# Replacing residues in a nanobody against a bacterial DUF1653 protein

The starting design is a 118-residue nanobody modelled against a bacterial DUF1653 domain-containing protein.

Target sequence: MNCKRTIMQGQKYRHFKGKEYLVLYIAKHSETLEDLVVYQALYGERGIWVRPLEMFIEQVELEGRLVNRFEEL

Starting design: QVKLEESGGGLVQAGGSLRLSCAASGSTFSKFDVGWFRQAPGKEREFVADIFGIIGSPYYADSVKGRFTIYRDNYKNTVYLQMNSLKPEDTAVYYCNAEDRYTNRDYWGQGTQVTVSS

Backbone model:
């Protein structure tokens, strides 16, 4: 099994605080060529955000355990 | 280095109110999702509420919607949690959390005790 997660366009994800998002696109940064996740909040004003794929798949430490910052629904 | 200091906890009777404060030093809150988690004895730490940006929208856990209000004071670099209609099940240690979207780092306060008696 791969250690790195695959992030899919069109899939919903839950942030560790319970906030839900839809991944709209996987894009490339035009200068660095790094993958970027473009995602939309499914709450509030439904803002659209972007971050590097490597940061999107990172884990966060909660009470001494690692959980995904964004978990596939 | 961001340091967070919580205050405003205490003992209150059911139906009462408290206001928690989380003051930051080392950076301004404008770039963070700042808010609160809580942990009751024997339970996992759970999300309560947070707020992002200078005029950002608050987000609440279902268990506190309509009773708790989160807001910020940019001049004091402080986020407040107004807790109304408190219930015994709100008893917990409340931890301030600041999530930096740019560095993907989370900062935590040391916690403040809230105890709601019947």
């Amino acid at each position: 099994m791969n250690c790195k997660r695959t992030i899919m366009q069109g899939q919903k994800y839950r942030h560790f605080k319970g906030k839900e998002y839809l991944v709209l696109y996987i894009a490339k940064h035009s200068e660095t060529l790094e993958d970027l996740v473009v995602y939309q909040a499914l709450y509030g004003e439904r803002g659209i955000w972007v971050r590097p794929l490597e940061m999107f798949i990172e884990q966060v430490e909660l009470e001494g355990r690692l959980v995904n910052r964004f978990e596939e629904l | 280095q961001v340091k967070l200091e919580e205050s405003g906890g205490g003992l209150v009777q059911a139906g009462g109110s408290l206001r928690l404060s989380c003051a930051a030093s080392g950076s301004t809150f404008s770039k963070f999702d700042v808010g609160w988690f809580r942990q009751a004895p024997g339970k996992e730490r759970e999300f309560v509420a947070d707020i992002f940006g200078i005029i950002g929208s608050p987000y609440y856990a279902d268990s506190v919607k309509g009773r708790f209000t989160i807001y910020r004071d940019n001049y004091k670099n402080t986020v407040y949690l107004q807790m109304n209609s408190l219930k015994p099940e709100d008893t917990a240690v409340y931890y301030c959390n600041a999530e930096d979207r740019y560095t993907n780092r989370d900062y935590w306060g040391q916690g403040t005790q809230v105890t709601v008696s019947s």

Numbering is sequential along each chain, not by an antibody scheme. All structures and outcomes come from computed predictions, not measurements.

The binder's Asp33, Asp50, Asn97 and Glu99 gather around target Lys17 and Lys19, while its Tyr59 lies against target Lys19 and Tyr43. In CDR3, binder Glu99, Asn104 and Asp106 engage target Arg69. The framework adds aromatic and polar contacts.

## Step 1: p.Asp50Ser

Problem: Would p.Asp50Ser make predicted binding worse or better?

Solution: Far worse. In CDR2, Asp50 forms salt bridges with target Lys17 and Lys19. With serine, the binder has no reliable placement, probably because a neutral hydroxyl cannot balance those lysines.

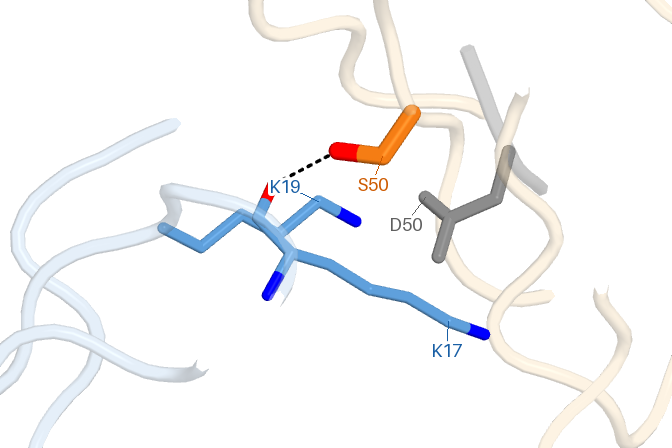
The p.Asp50Ser site, with the old side chain gray, the new one orange, and target Lys17 and Lys19 blue. Only one of the repeated predictions is pictured each time, with dashes for its possible hydrogen bonds; the description keeps to bonds found in a majority of the models.

## Step 2: p.Asp33Tyr+p.Tyr59Gln+p.Asn97Asp

Problem: Assess whether these replacements damage predicted binding.

Solution: They do, severely. Originally, Asp33 pairs with target Lys19, Tyr59 hydrogen-bonds to the target's Gly18 backbone, and Asn97 to target Lys17. The variant's position is uncertain, and no single replacement can be blamed.

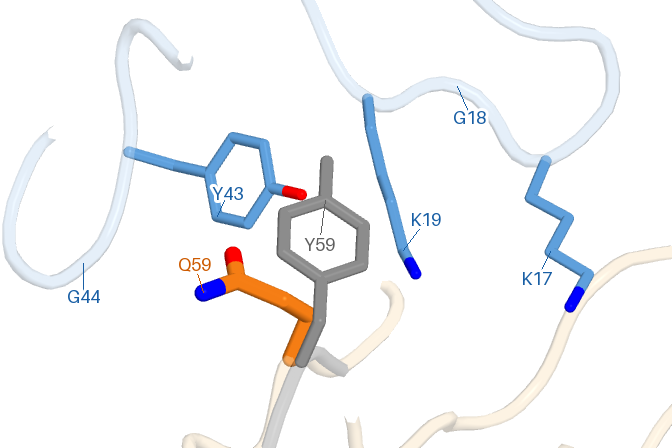
The p.Tyr59Gln replacement, overlaid on the earlier pose, with target Gly18, Lys19 and Tyr43.

## Step 3: p.Lys31Leu+p.Arg101Pro

Problem: Claim: this variant is predicted to outperform the current lead. Agree or disagree?

Solution: Disagree; it fares far worse. Binder Lys31 makes no lasting contact, and Arg101 sits near the similarly charged target Arg51. Removing that repulsion looks helpful, yet no dependable complex emerges. Proline may distort CDR3.

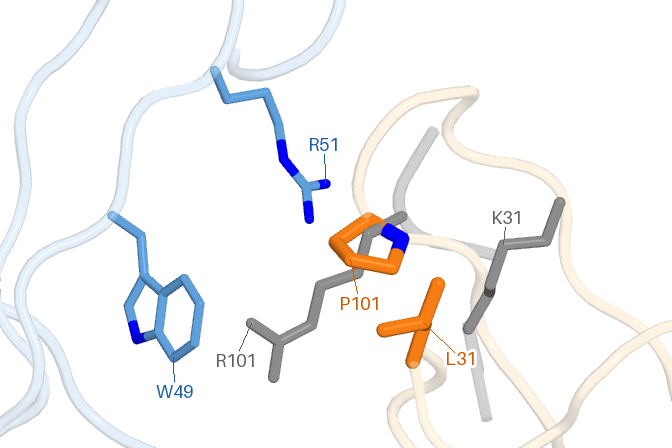
The p.Arg101Pro and p.Lys31Leu sites with target Trp49 and Arg51.

## Step 4: p.Tyr59Arg

Problem: Would p.Tyr59Arg weaken or strengthen modelled binding?

Solution: Weaken it greatly. This CDR2 tyrosine rests on target Lys19 and Tyr43 and bonds to the Gly18 backbone. Arginine leaves the docking unresolved, plausibly because it removes the ring and brings positive charge beside a lysine.

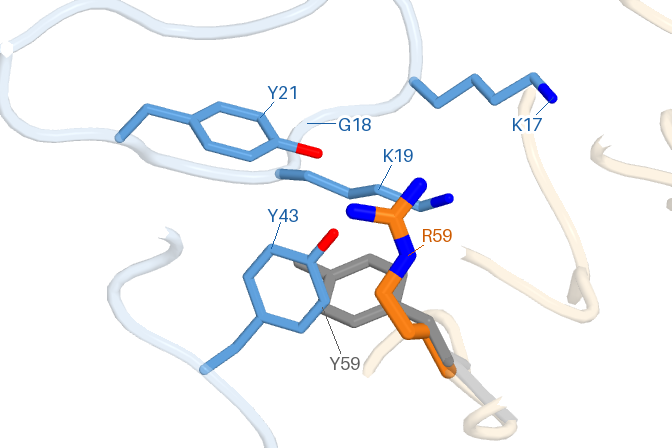
The p.Tyr59Arg replacement, overlaid on the earlier pose, with target Gly18, Lys19 and Tyr43.

## Step 5: p.Asn97Lys

Problem: Assess whether p.Asn97Lys damages predicted binding.

Solution: It does, badly. Asn97, in CDR3, hydrogen-bonds to target Lys17. A lysine cannot accept that bond and probably repels its neighbour; the variant finds no convincing fit.

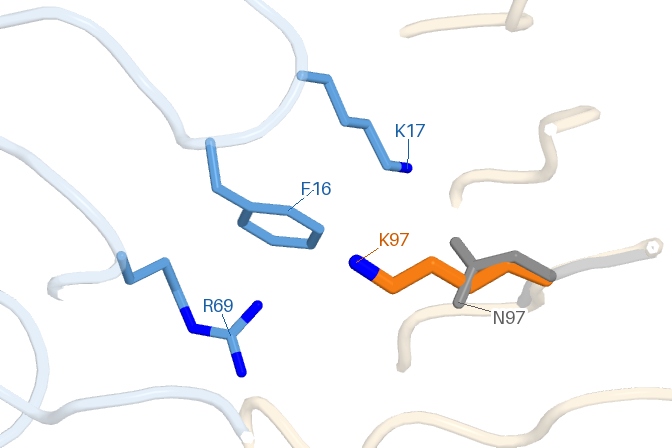
The p.Asn97Lys replacement, overlaid on the earlier pose, with target Phe16, Lys17 and Arg69.

## Step 6: p.Tyr59Lys+p.Thr103Glu+p.Asn104Ser

Problem: Claim: this variant is a better predicted binder. Agree or disagree?

Solution: Disagree; it is much worse, with no settled orientation. Thr103 only grazes target Met55, but Asn104 hydrogen-bonds to target Arg51, Glu58, Arg69 and the Met55 backbone. Serine may be too short for that network, though losing binder Tyr59 could also explain the result.

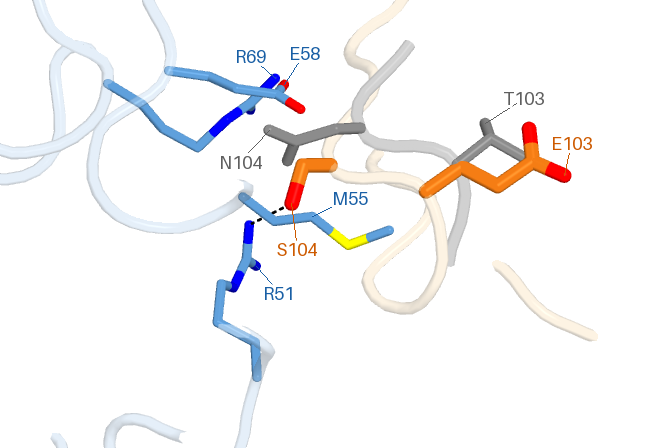
The p.Asn104Ser and p.Thr103Glu sites with target Arg51, Met55, Glu58 and Arg69.

## Step 7: p.Glu99Tyr+p.Tyr102Ile

Problem: Would this pair make expected binding worse or better?

Solution: Far worse. Glu99 bridges target Lys17 and Arg69 and hydrogen-bonds to target His15, whereas Tyr102 merely brushes target Met55. The variant cannot be placed reliably, and the lost carboxylate is the likelier cause.

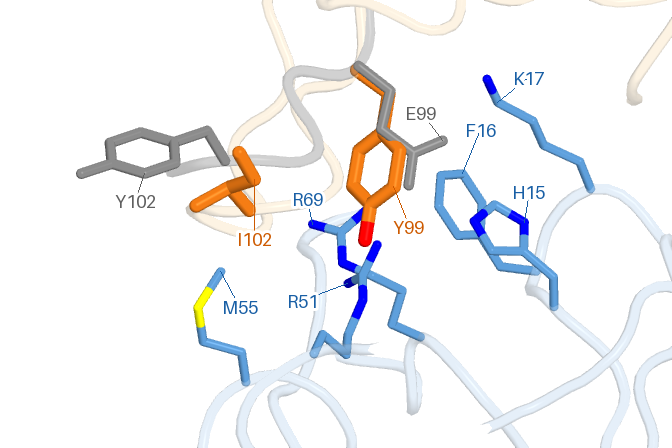
The p.Glu99Tyr and p.Tyr102Ile replacements, overlaid on the earlier pose, with target His15, Lys17, Met55 and Arg69.

## Step 8: p.Tyr102Arg

Problem: Assess whether p.Tyr102Arg damages predicted binding.

Solution: It doesn't; predicted binding improves, and this becomes the current lead. Arginine, like tyrosine, hardly reaches target Met55, but binder Glu99 now nestles against target Phe16. CDR3 may shift subtly; the arginine's own contacts don't explain the gain.

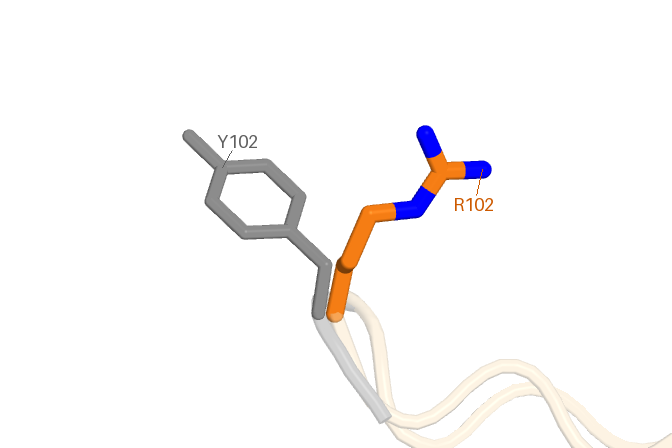
The p.Tyr102Arg site, with no target residue close enough to draw.

## Step 9: p.Tyr59Glu+p.Thr103Ile

Problem: Claim: this variant is modelled to bind better than the current lead. Agree or disagree?

Solution: Disagree; it is far worse. Glu59 still touches target Lys19 and Tyr43 but lacks the Gly18 backbone bond, while binder position 103 stays peripheral. Target Lys19 gains contact with binder Phe47 but loses its bridge to Asp33, and Glu99 leaves target Phe16. Adding an acid near a lysine is apparently not enough.

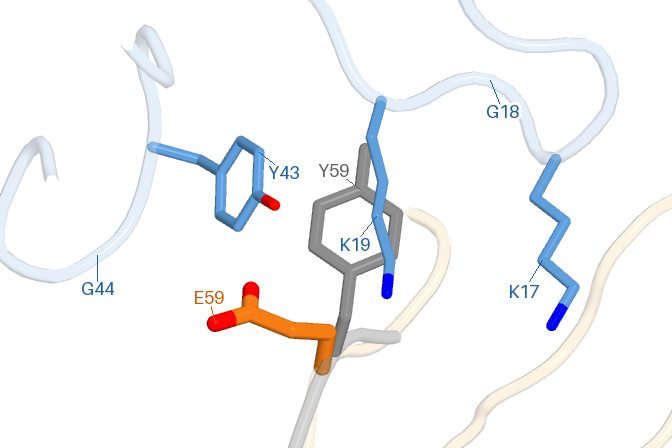
The p.Tyr59Glu site with target Gly18, Lys19 and Tyr43.

## Step 10: p.Glu99Gln+p.Thr103Phe+p.Asn104Leu

Problem: Would these replacements make predicted binding worse or better?

Solution: Much worse, leaving no trustworthy arrangement. Gln99 lacks the charge that pairs with target Lys17 and Arg69, Leu104 lacks asparagine's hydrogen-bonding amide, and Phe103 adds bulk near target Met55. Any of these could contribute.

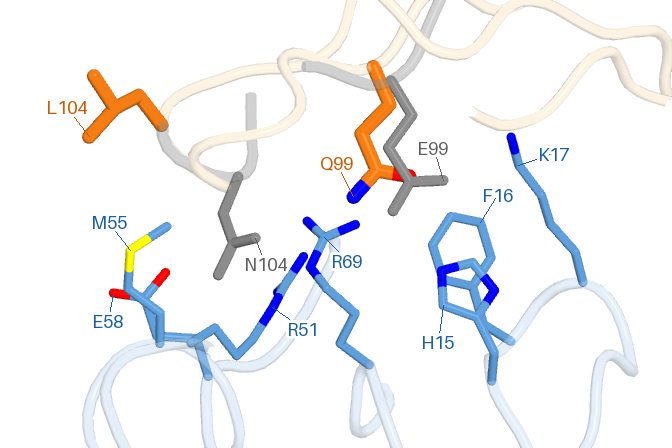
The p.Asn104Leu and p.Glu99Gln replacements, overlaid on the earlier pose, with target Lys17, Arg51, Glu58 and Arg69.

## Step 11: p.Asp33Glu+p.Asp50Ile+p.Asn97Met

Problem: Assess whether this combination damages modelled binding.

Solution: It does, heavily, and the complex is poorly defined. The original residues all bond to target Lys17 or Lys19. Binder Glu33 keeps its charge, but Ile50 and Met97 probably leave the lysines short of polar partners.

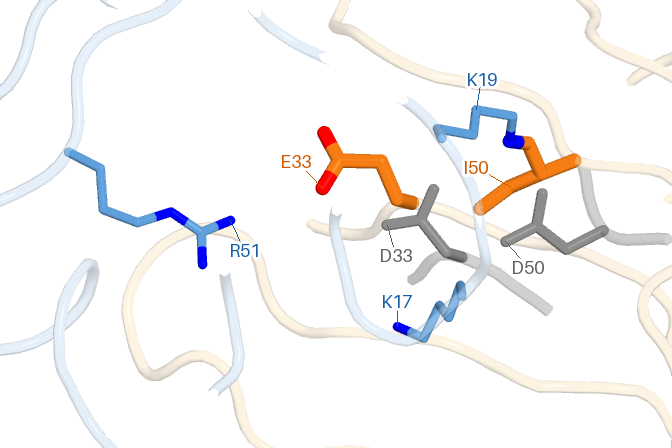
The p.Asp33Glu and p.Asp50Ile sites with target Lys17, Lys19 and Arg51.

## Step 12: p.Ser30Ile+p.Asn97Glu

Problem: Claim: this variant binds better than the current lead in prediction. Agree or disagree?

Solution: Agree, and both replacements carry forward. Glu97 turns the hydrogen bond with target Lys17 into a salt bridge, while binder position 30 has no steady contact either way. The added charge is the likely reason, consistent with step 5, although it is not tested alone.

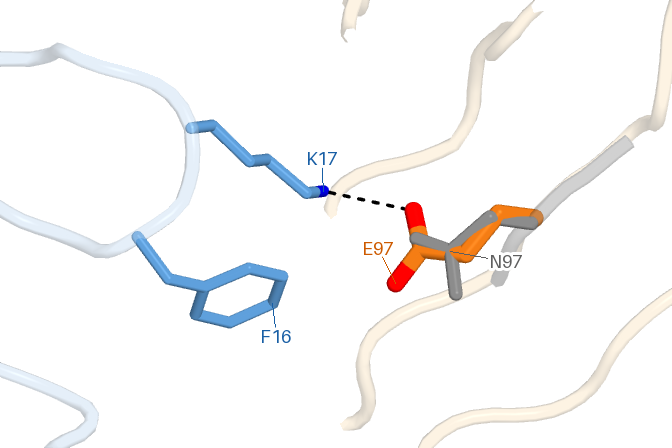
The p.Asn97Glu site with target Phe16 and Lys17.

## Step 13: p.Asp50Ser+p.Tyr59Phe

Problem: Would this pair weaken or strengthen predicted binding?

Solution: Weaken it sharply. Ser50 offers a hydrogen bond to target Lys19 in place of salt bridges to both lysines. Phe59 keeps the ring's packing but loses the bond to target Gly18. New contacts between binder Asp33 and target Lys17 apparently cannot compensate.

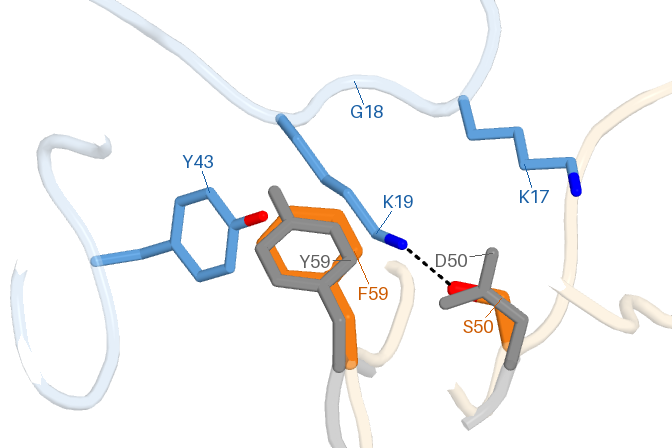
The p.Tyr59Phe and p.Asp50Ser sites with target Lys17, Gly18, Lys19 and Tyr43.

## Step 14: p.Asp33His

Problem: Assess whether p.Asp33His damages expected binding.

Solution: It does, greatly. In CDR1, Asp33 forms a salt bridge with target Lys19, whereas histidine only skims target Lys17 and Lys19. This isolated change suggests that the negative charge matters.

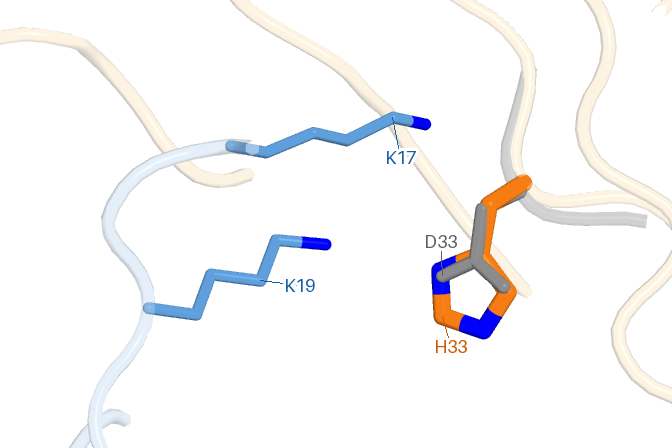
The p.Asp33His site with target Lys17 and Lys19.

## Step 15: p.Phe52Glu+p.Asn104Tyr

Problem: Claim: this variant is the stronger predicted binder. Agree or disagree?

Solution: Disagree; it is far worse. Binder position 52 trades packing against target Trp49 for bonds to target Lys19 and Tyr43. Tyr104 lies on target Arg51, Pro52 and Met55 without asparagine's hydrogen bonds. Binder Asp33, Tyr59 and Glu99 also lose bonds, and the losses seem to outweigh the gains.

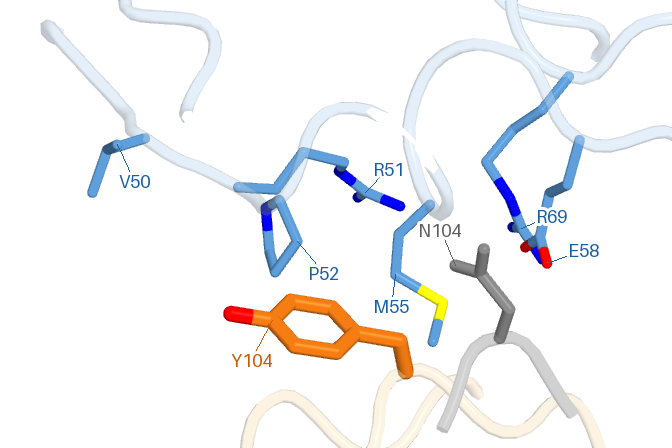
The p.Asn104Tyr site with target Arg51, Pro52, Met55, Glu58 and Arg69.

## Step 16: p.Ile30Arg+p.Val34Thr+p.Arg101Pro

Problem: Would these replacements make computed binding worse or better?

Solution: Far worse. These positions have little or no target contact before or after, but their neighbours rearrange. Glu99 swaps target Lys17 for Arg51, Asp33 picks up that lysine, and Asn104 loses a bond to target Arg69. Proline is again a suspect, though never isolated.

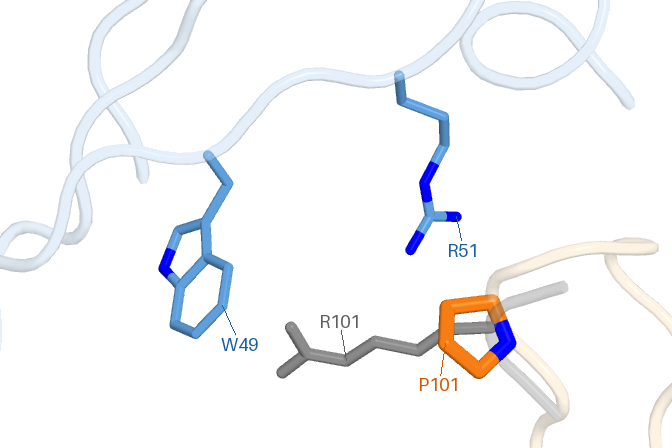
The p.Arg101Pro site with target Trp49 and Arg51.

## Step 17: p.Tyr59Asn+p.Arg101Trp

Problem: Assess whether this pair damages predicted binding.

Solution: It does, severely. Trp101 rests against target Trp49, which arginine only grazes. However, Asn59 loses tyrosine's hold on target Gly18, and Asp50 loses its bridge to target Lys17, probably the larger effects.

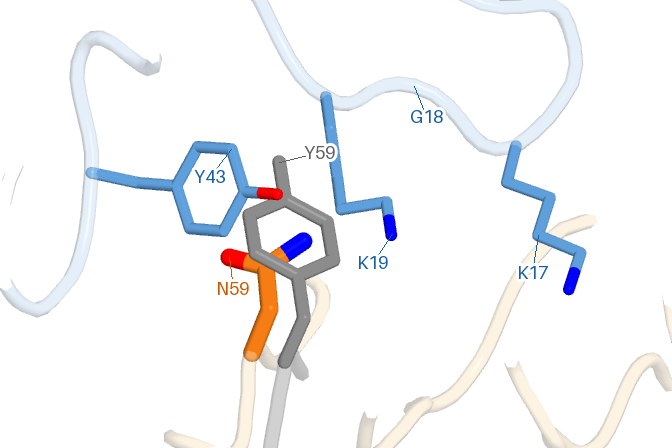
The p.Tyr59Asn site with target Lys17, Gly18, Lys19 and Tyr43.

## Step 18: p.Lys31Asn+p.Val34Ile+p.Ile54Gly

Problem: Claim: this variant is expected to bind better than the current lead. Agree or disagree?

Solution: Agree; it becomes the current lead. None of these positions steadily touches the target before or after, but binder Ser57 gains side-chain and backbone hydrogen bonds to target Glu45. Glycine may let CDR2 bend closer, though the credit belongs to the set.

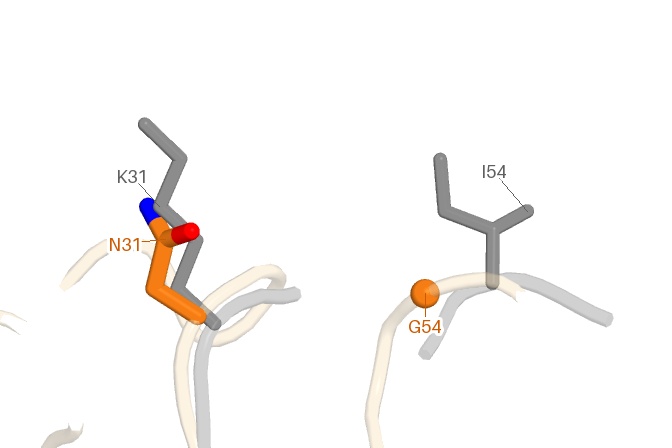
The p.Lys31Asn and p.Ile54Gly sites, with no target residue close enough to draw.

## Step 19: p.Phe52Leu+p.Gly56Arg+p.Ser57Trp

Problem: Would these replacements make predicted binding worse or better?

Solution: Much worse. Leu52 still meets target Trp49, Arg56 finds no steady partner, and Trp57 leans on target Glu45 without serine's hydrogen bonds. Asp33 loses its bridge to target Lys19 and Tyr59 parts from target Gly18, suggesting that the added bulk displaces the loops.

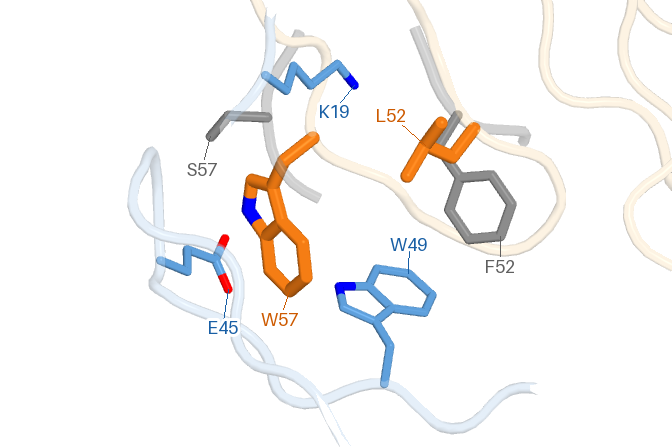
The p.Ser57Trp and p.Phe52Leu sites with target Lys19, Glu45 and Trp49.

## The resulting design

The best design, from step 18, carries p.Ser30Ile+p.Lys31Asn+p.Val34Ile+p.Ile54Gly+p.Asn97Glu+p.Tyr102Arg. It is predicted to bind far better than the start, with a confidently modelled interface.

Final sequence: QVKLEESGGGLVQAGGSLRLSCAASGSTFINFDIGWFRQAPGKEREFVADIFGGIGSPYYADSVKGRFTIYRDNYKNTVYLQMNSLKPEDTAVYYCEAEDRRTNRDYWGQGTQVTVSS

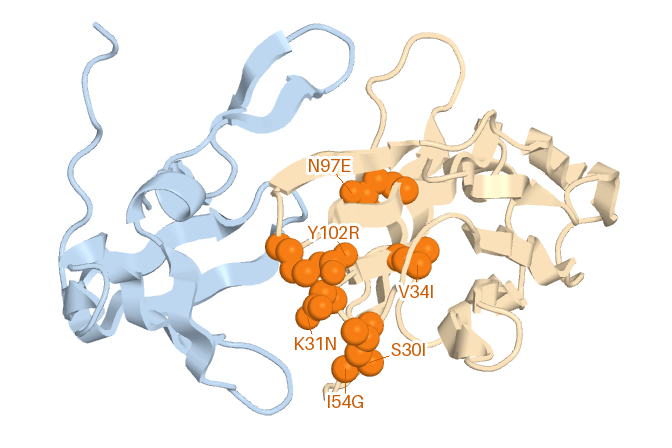
The final complex, target pale blue and binder pale orange, with side chains that differ from the start as orange spheres.

## What this target wants

The predictions favor acids at binder positions 33, 50, 97 and 99, surrounding target Lys17 and Lys19. They also favor Tyr59, which combines packing with a backbone hydrogen bond, and Asn104, whose small amide fits among target Arg51, Met55, Glu58 and Arg69. A small polar residue at binder position 57 appears to suit target Glu45.

Binder Phe37, Phe47, Phe52 and Trp108 supply hydrophobic packing, and Asp106 pairs with target Arg69, though none is tested alone. Positions with little direct contact, such as binder 102, offer room for improvement.

The predictions disfavor removing the acids or placing positive charge at binder positions 59 or 97. On evidence from combined replacements only, they also disfavor proline at 101 and bulky side chains at 57 or 104.